Researcher: The target is Large polyvalent protein-associated domain-containing protein.

Target sequence: MKKWVENKELYGAVVHTLVFGHHGEDPEVIVALFRDSEGDWFTTSNVLNTYWDLLTGKEVCEHDAKMMVEEMVYDHFADEKRYYEEICEEFDNAGGE

Starting antibody Fv, numbered sequentially along each chain: VH: EVQLVQSGAEVKKPGSSVKVSCKASGGGFRYSEISWVRQAPGQGLEWMGGIFIVTGNTNYAQKFQGRVTITADESTSTAYMELSSLRSEDTAVYYCARFSKLDINPNIWGQGTLVTVSS VL: NFMLTQPHSVSESPGKTVTISCTRSSGSIDSDYVYWYQQRPGSAPTTVIYRNNKRASGVPDRFSGSIDSSSNSASLTISGLKTEDEADYYCQSYDRNNKHYVFGGGTKLTVL

Predicted complex (target, then binder):
């Protein structure tokens, strides 16, 4: 369901999008990952709260840059899951008081 | 070639809203950032906000937060800026621009749209 | 949240060199790239310098951009001034903390 899609911009710039999709549903773009002409990696993502933010430098290869993004996305949703579990526990505990 | 063509001039009354369009041609719209910059008569350039098309990320300058809404329609390659609760000091030329940290399109500004707010 | 301060106006004679400064009020000028725009009267802005010191396509090599970390500023330098260089010039950078673009106040260049 998770996949990377490579797209070529005008003038040759490459954009990598991390896409989540269900079978039979329109895919959702979670992260846009870019490499500029100097080789530096940037992201734009509502999930990561980034907007043209520098991710890492030119010494990092495409594979590793993508793995960094995937880890960040995982950590975000893991934190969201923990937060909502805490909310549910507050209602359970309030009932026991 | 990539071009940005904006909608025509508008005359508005105080308290109303205006929606300016910015149509991209020559490709590259989906993976672009479209920003909106205004310039009041005799004044400098003022960034209002922007949208990164494919992800839908928007950011707005604090001064305009709550009054500006930036949207895009990928099927028509068009971005929109709507400014509500207009006042006379909102009289300005409104530019759309494609900003890029990828250094592929440093020269792309729309022609500007004059919005006049008068009672 | 920072400001970019430019001189309100500068003037110089044809053939001479002018430098327009752009000073960042807080945080480092090195935190993000500086861009320079030229705007002639009645026209939309056009990019002349991107990413601190790179000339946009079609911009003469007499235009140059630089960064001075010690004064926390960027500069646009125009050598061999021509009358067609008479315009308003704006610097621009990005505020990573607030996710905002910031423009300098603009500099009116007069070529006498």
């Amino acid at each position: 369901m998770k996949k990377w899609v490579e797209n070529k911009e005008l003038y040759g710039a490459v954009v990598h999008t991390l896409v989540f999709g269900h079978h039979g549903e329109d895919p959702e773009v979670i992260v846009a990952l870019f490499r500029d002409s100097e080789g530096d990696w940037f992201t734009t993502s509502n999930v990561l709260n980034t907007y043209w933010d520098l991710l890492t430098g030119k010494e990092v290869c495409e594979h590793d840059a993508k793995m960094m993004v995937e880890e960040m996305v995982y950590d975000h949703f893991a934190d969201e899951k923990r937060y909502y579990e805490e909310i549910c526990e507050e209602f359970d505990n309030a009932g026991g008081e | 070639e990539v071009q940005l063509v904006q909608s025509g001039a508008e005359v508005k009354k105080p308290g109303s809203s205006v929606k300016v369009s910015c149509k991209a041609s020559g490709g590259g719209f989906r993976y672009s950032e479209i920003s909106w910059v205004r310039q009041a008569p005799g004044q400098g350039l003022e960034w209002m906000g922007g949208i990164f098309i494919v992800t839908g990320n928007t950011n707005y300058a604090q001064k305009f937060q709550g009054r500006v809404t930036i949207t895009a329609d990928e099927s028509t390659s068009t971005a929109y800026m709507e400014l509500s609760s207009l006042r006379s000091e909102d009289t300005a030329v409104y530019y759309c621009a494609r900003f890029s940290k990828l250094d592929i399109n440093p020269n792309i500004w729309g022609q500007g749209t004059l919005v006049t707010v008068s009672s | 949240n920072f400001m970019l301060t430019q001189p309100h106006s500068v003037s110089e004679s044809p053939g001479k060199t002018v430098t327009i400064s752009c000073t960042r009020s807080s945080g480092s000028i090195d935190s993000d790239y500086v861009y320079w725009y030229q705007q002639r009267p009645g026209s939309a802005p056009t990019t002349v310098i991107y990413r601190n010191n790179k000339r946009a396509s079609g911009v003469p090599d007499r235009f140059s951009g630089s960064i001075d970390s010690s004064s926390n500023s960027a500069s646009l330098t125009i050598s061999g001034l021509k009358t067609e260089d008479e315009a308003d010039y704006y610097c621009q950078s990005y505020d990573r903390n607030n996710k905002h673009y910031v423009f300098g106040g603009g500099t009116k260049l007069t070529v006498l």

Modeller: All structures and changes in binding described here are predictions, not measurements.

Researcher: What does light-chain R96S do in CDR-L3?

Modeller: It ranks about level with the starting design, which remains the current lead. The arginine only grazes target Phe42 and Leu54, and serine makes no lasting contact, so there seems little to lose in this pose.

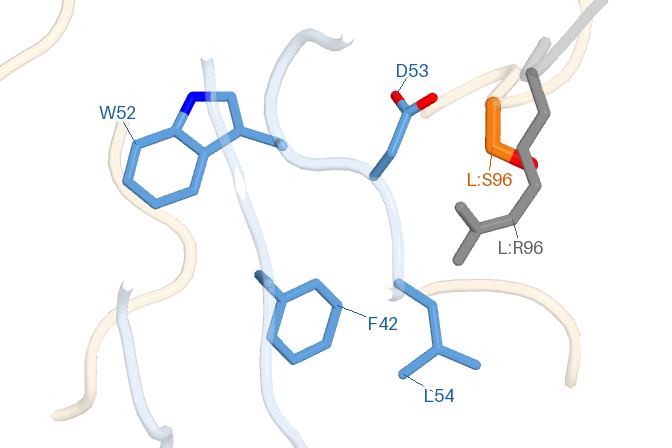
Light-chain R96S, with the old side chain gray, the new one orange, and target Phe42, Trp52, Asp53 and Leu54 blue. Each close-up shows one of several predicted models, with close polar atoms joined by dashes; the text counts only contacts that most of the models share.

Researcher: And heavy-chain D103Y, in CDR-H3?

Modeller: That ranks lower. The aspartate rests against target Ser37 and hydrogen-bonds to it. Losing that bond may be the cost, but the tyrosine cannot be placed reliably, so the explanation is uncertain.

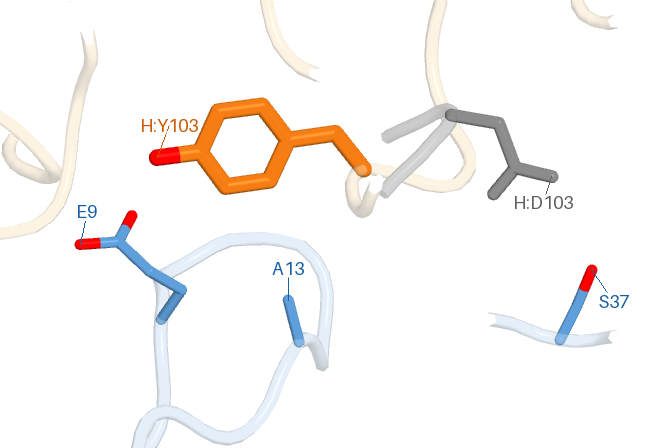
Heavy-chain D103Y with target Glu9, Ala13 and Ser37.

Researcher: How about heavy-chain T55V, in CDR-H2?

Modeller: It is predicted to stabilize the complex and becomes the current lead. Valine replaces a hydroxyl with a methyl and keeps the backbone hydrogen bond to target Asn46. Nearby, heavy-chain Asn57 loses some contact with the target, so the contacts don't explain the gain.

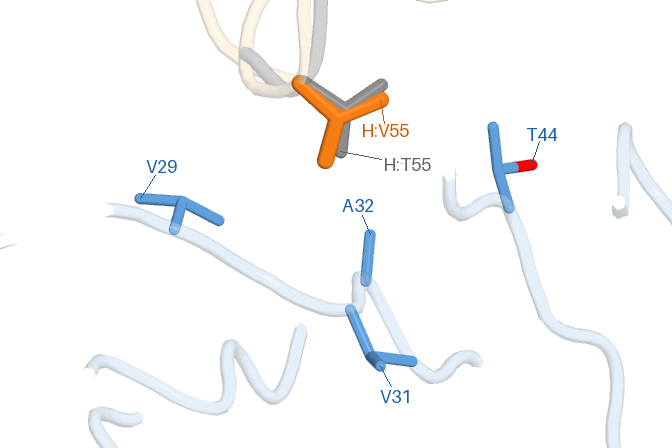
Heavy-chain T55V with target Val29, Val31, Ala32 and Thr44.

Researcher: What about heavy-chain G56D, next door?

Modeller: This variant ranks higher and is carried forward. Both residues merely brush target Asn46, but elsewhere heavy-chain Ser100 now meets target Trp52, and new hydrogen bonds reach target Ser37 and Asn49. Aspartate is less flexible than glycine and may help indirectly by steadying the loop.

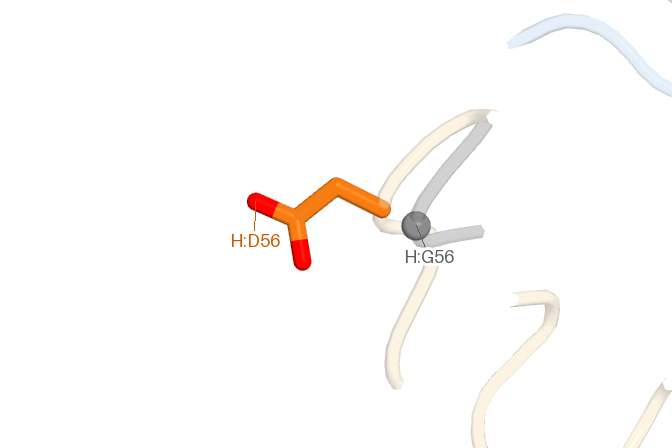
Heavy-chain G56D, with no target residue close enough to draw.

Researcher: What happens with heavy-chain F52I, in the same loop?

Modeller: It is computed to be strongly unfavorable. Phenylalanine lies against target Phe34, Thr44, Tyr51 and Trp52, whereas isoleucine reaches only Tyr51. This largely aromatic patch appears to need a broad, flat ring, which a branched hydrophobic side chain cannot replace.

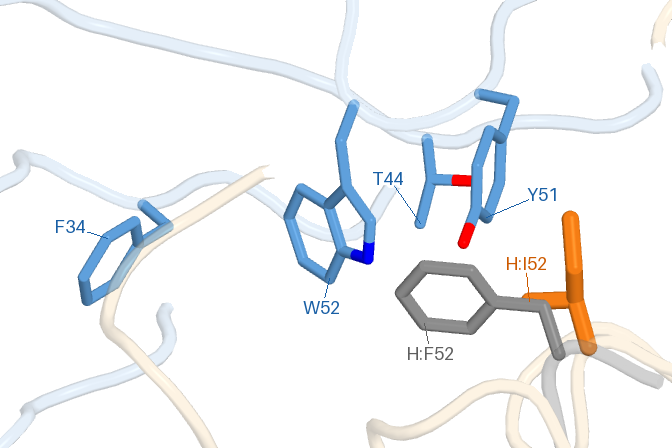
Heavy-chain F52I with target Phe34, Thr44, Tyr51 and Trp52.

Researcher: And paired with a CDR-H3 change, as heavy-chain F52I/K101Q?

Modeller: The pair ranks lower than the current lead. Isoleucine again reaches only target Tyr51, while glutamine lies against target Trp52 as lysine did. The drop is milder than with F52I alone, so K101Q may compensate partly, perhaps through a new hydrogen bond from light-chain Tyr101 to target Tyr51.

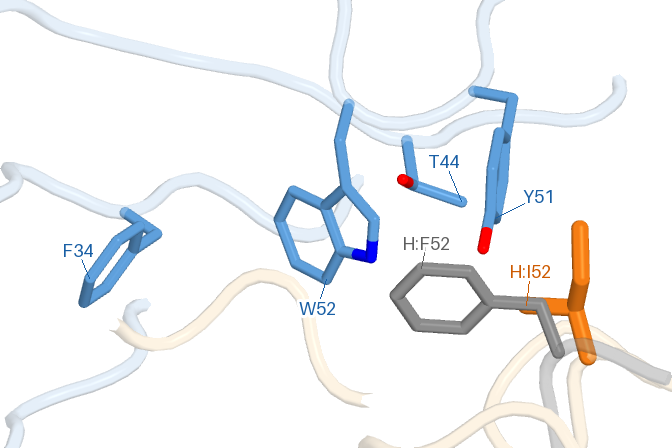
Heavy-chain F52I in the paired variant, with target Phe34, Thr44, Tyr51 and Trp52.

Researcher: How does heavy-chain G28E fare with light-chain Y101R?

Modeller: Together they are predicted to destabilize the complex greatly. The CDR-H1 position stays at the fringe near target Leu10, and the CDR-L3 position only skims target Tyr51 and Trp52. However, heavy-chain Phe52 loses target Tyr51, and heavy-chain Leu102 loses target Phe34. Disturbed packing on the aromatic patch may be responsible, though neither change can be singled out.

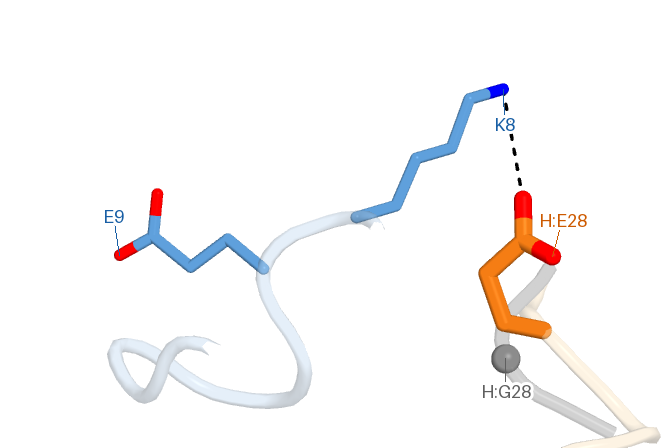
Heavy-chain G28E with target Lys8 and Glu9.

Researcher: What about heavy-chain G27Y, in CDR-H1?

Modeller: It ranks lower. Glycine hardly reaches target Glu9, and tyrosine only grazes Glu9 and Leu10. Other heavy-chain residues gain contact with target Leu10, but heavy-chain Phe52 parts from target Tyr51, possibly trading central packing for peripheral contact.

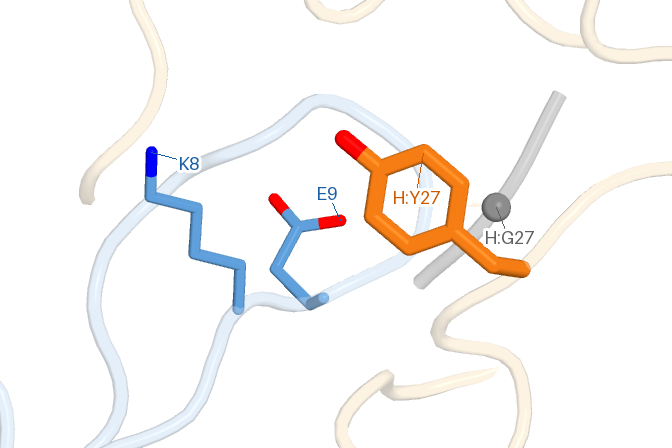
Heavy-chain G27Y with target Lys8 and Glu9.

Researcher: And heavy-chain E33D together with light-chain Y94W?

Modeller: The combination is computed to be favorable and becomes the current lead. In CDR-H1, the shorter aspartate keeps glutamate's hydrogen bonds to target Tyr51 and Trp52, and its packing extends from Tyr51 to both rings. In CDR-L3, tryptophan offers target Tyr51 a larger face than tyrosine did. A closer fit around these rings may outweigh the hydrogen bonds light-chain Arg96 loses to the target backbone, but the credit cannot be divided between the changes.

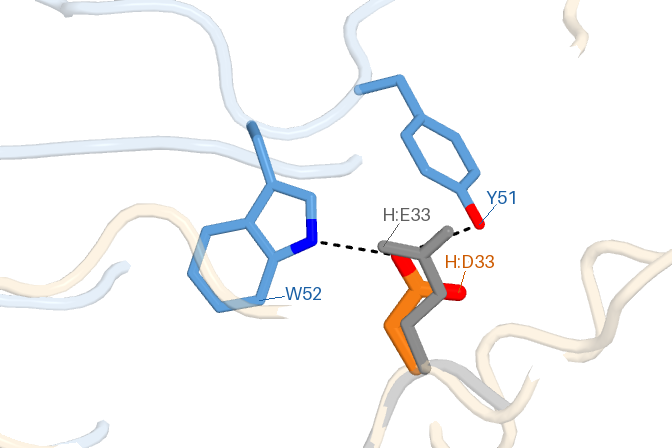
Heavy-chain E33D with target Tyr51 and Trp52.

Researcher: What if that tryptophan becomes valine, light-chain W94V?

Modeller: The variant ranks lower. Tryptophan leans on target Tyr51, while valine makes no sustained contact, and heavy-chain Phe52 and Asn57 lose that tyrosine too. Valine is probably too short to help enclose it.

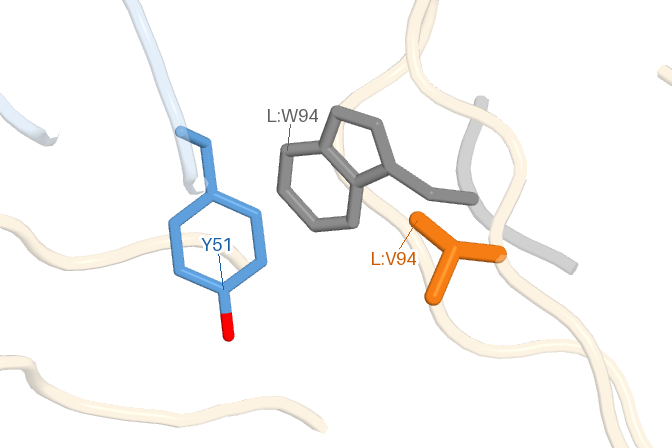
Light-chain W94V with target Tyr51.

Researcher: How about heavy-chain D33N with light-chain Y33D?

Modeller: That is predicted to destabilize the complex. Asparagine loses the hydrogen bonds to target Tyr51 and Trp52, the new CDR-L1 aspartate gives up tyrosine's packing against target Phe42, and the pose shifts. A neutral amide accepts hydrogen bonds less strongly than a carboxylate, and a small acid is a poor partner for phenylalanine, so either change could contribute.

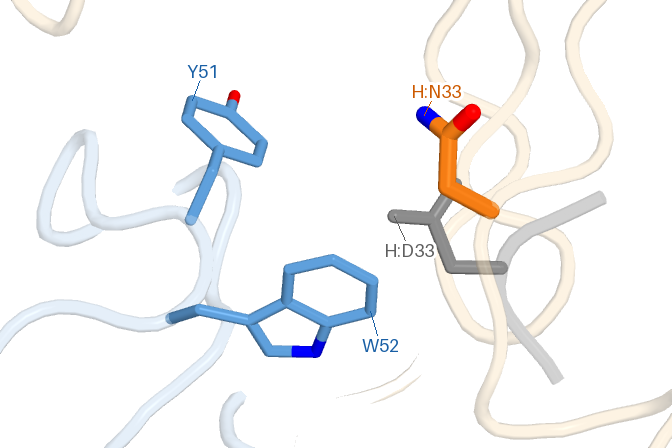
Heavy-chain D33N with target Tyr51 and Trp52.

Researcher: What does heavy-chain F99M do in CDR-H3?

Modeller: The ranking is essentially unchanged, and the current lead keeps phenylalanine. Both side chains have only glancing contact with target Trp52, which suggests this ring adds little to the interface.

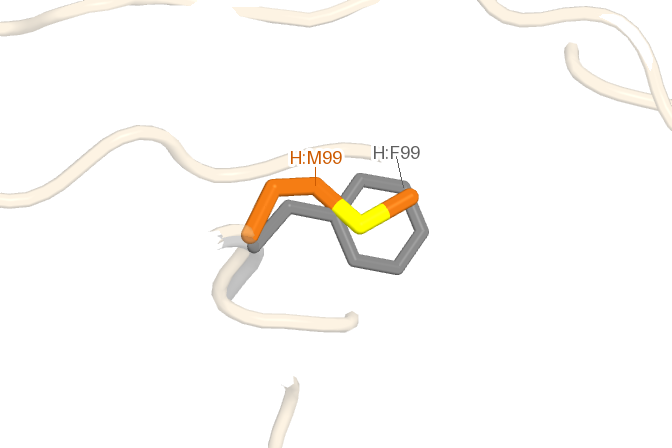
Heavy-chain F99M, with no target residue near enough to show.

Researcher: And its neighbor, heavy-chain S100Y?

Modeller: It is computed to be unfavorable. Serine sits against target Trp52, and tyrosine also reaches target Glu9 and Ala13. Yet heavy-chain Phe52 and Asn57 both lose target Tyr51, so the added bulk may unsettle more valuable packing.

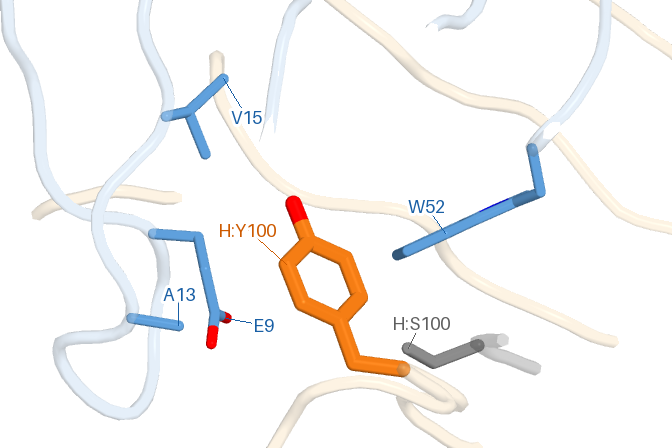
Heavy-chain S100Y with target Glu9, Ala13, Val15 and Trp52.

Researcher: Further along CDR-H3, what about heavy-chain N105Y?

Modeller: It ranks lower. Asparagine just brushes target Tyr11, while tyrosine settles against target Glu9 and Ala13. Meanwhile, heavy-chain Asp33 and Asn57 lose packing against target Trp52 and Tyr51 respectively, which may again be a poor exchange.

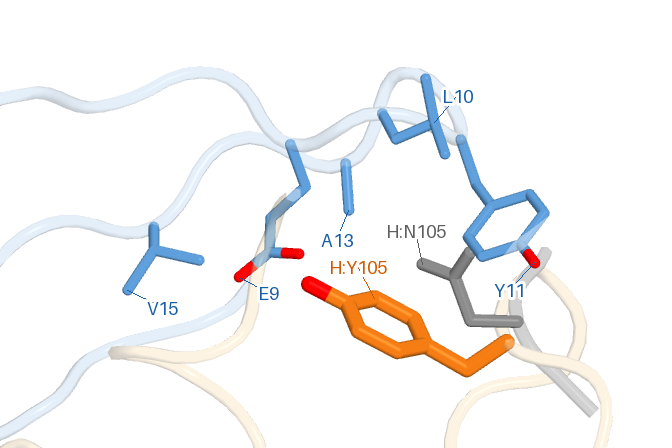
Heavy-chain N105Y with target Glu9, Tyr11 and Ala13.

Researcher: How does heavy-chain L102V fare in that loop?

Modeller: The change is predicted to destabilize the complex. Leucine contacts target Phe34, Asp36 and Trp52, and valine keeps those while adding Ala13 and Phe42. Heavy-chain Tyr31 does lose target Phe34, but the contacts give no clear explanation.

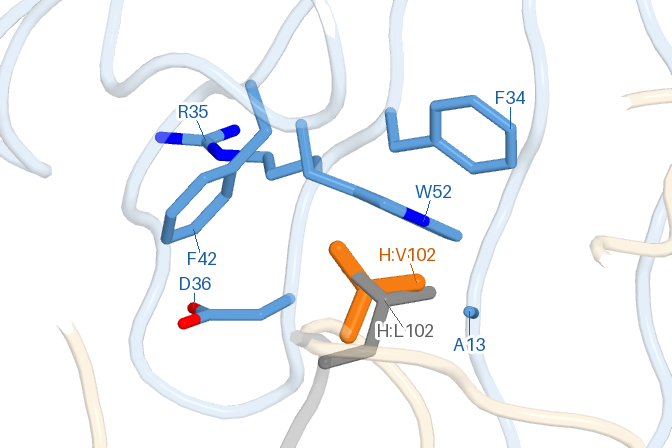
Heavy-chain L102V with target Ala13, Phe34, Asp36, Phe42 and Trp52.

Researcher: What about light-chain R51Y, in CDR-L2?

Modeller: It ranks far lower. Arginine forms salt bridges with target Asp36 and Asp40, whereas tyrosine scarcely reaches target Asp36 and Ser37. Depriving that acidic pair of its positive partner is the likely cause.

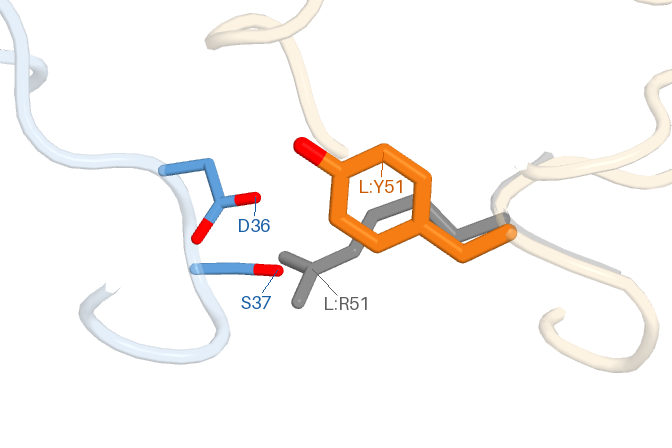
Light-chain R51Y, with the old binder laid onto the new pose, beside target Asp36 and Ser37.

Researcher: And heavy-chain N105G?

Modeller: This is computed to be unfavorable. Like asparagine, glycine only skims target Tyr11, but heavy-chain Phe52 and Asn57 lose target Tyr51. Since both larger and smaller replacements rank lower, asparagine may support the shape of CDR-H3.

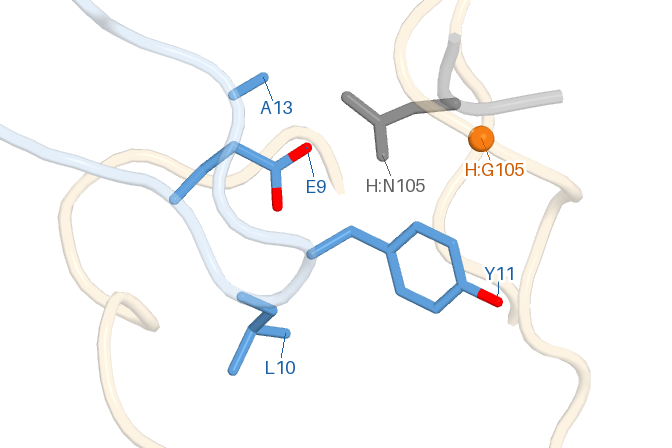
Heavy-chain N105G with target Glu9, Leu10, Tyr11 and Ala13.

Researcher: Which design is best overall?

Modeller: The one carrying heavy-chain E33D/T55V/G56D and light-chain Y94W. It ranks far higher than the start, and its interface is confidently predicted.

Its sequence is: VH: EVQLVQSGAEVKKPGSSVKVSCKASGGGFRYSDISWVRQAPGQGLEWMGGIFIVVDNTNYAQKFQGRVTITADESTSTAYMELSSLRSEDTAVYYCARFSKLDINPNIWGQGTLVTVSS VL: NFMLTQPHSVSESPGKTVTISCTRSSGSIDSDYVYWYQQRPGSAPTTVIYRNNKRASGVPDRFSGSIDSSSNSASLTISGLKTEDEADYYCQSWDRNNKHYVFGGGTKLTVL

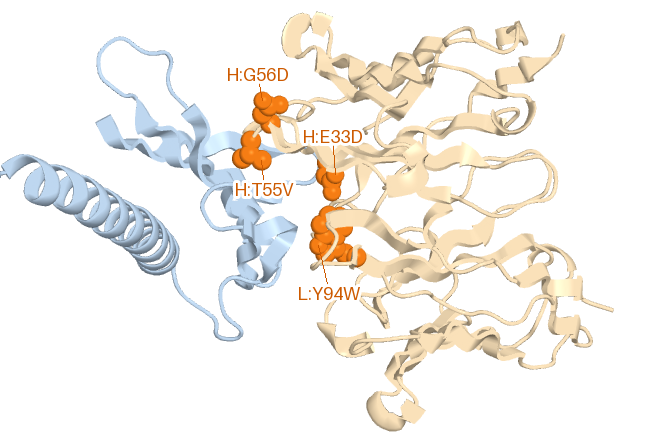
The final complex, with the target pale blue, the binder pale orange, and side chains that differ from the start as orange spheres.

Researcher: What does this target want from a binder?

Modeller: The predictions favor enclosing target Tyr51 and Trp52, which lie on a strand. That means an aromatic ring at heavy-chain 52, a hydrogen-bonding carboxylate at heavy-chain 33 and a large aromatic at light-chain 94. Alongside, heavy-chain Leu102 and Tyr31 cover target Phe34, and light-chain Tyr33 covers target Phe42.

They also favor a positive charge at light-chain 51 facing target Asp36 and Asp40, aspartate at heavy-chain 103 for target Ser37, and heavy-chain Val55 and Asp56, whose benefit may be indirect. They argue against shrinking the central hydrophobic side chains, removing those salt bridges, replacing heavy-chain Asn105, or adding tyrosine at heavy-chain 27 or 100, where extra contacts come with lost packing against target Tyr51.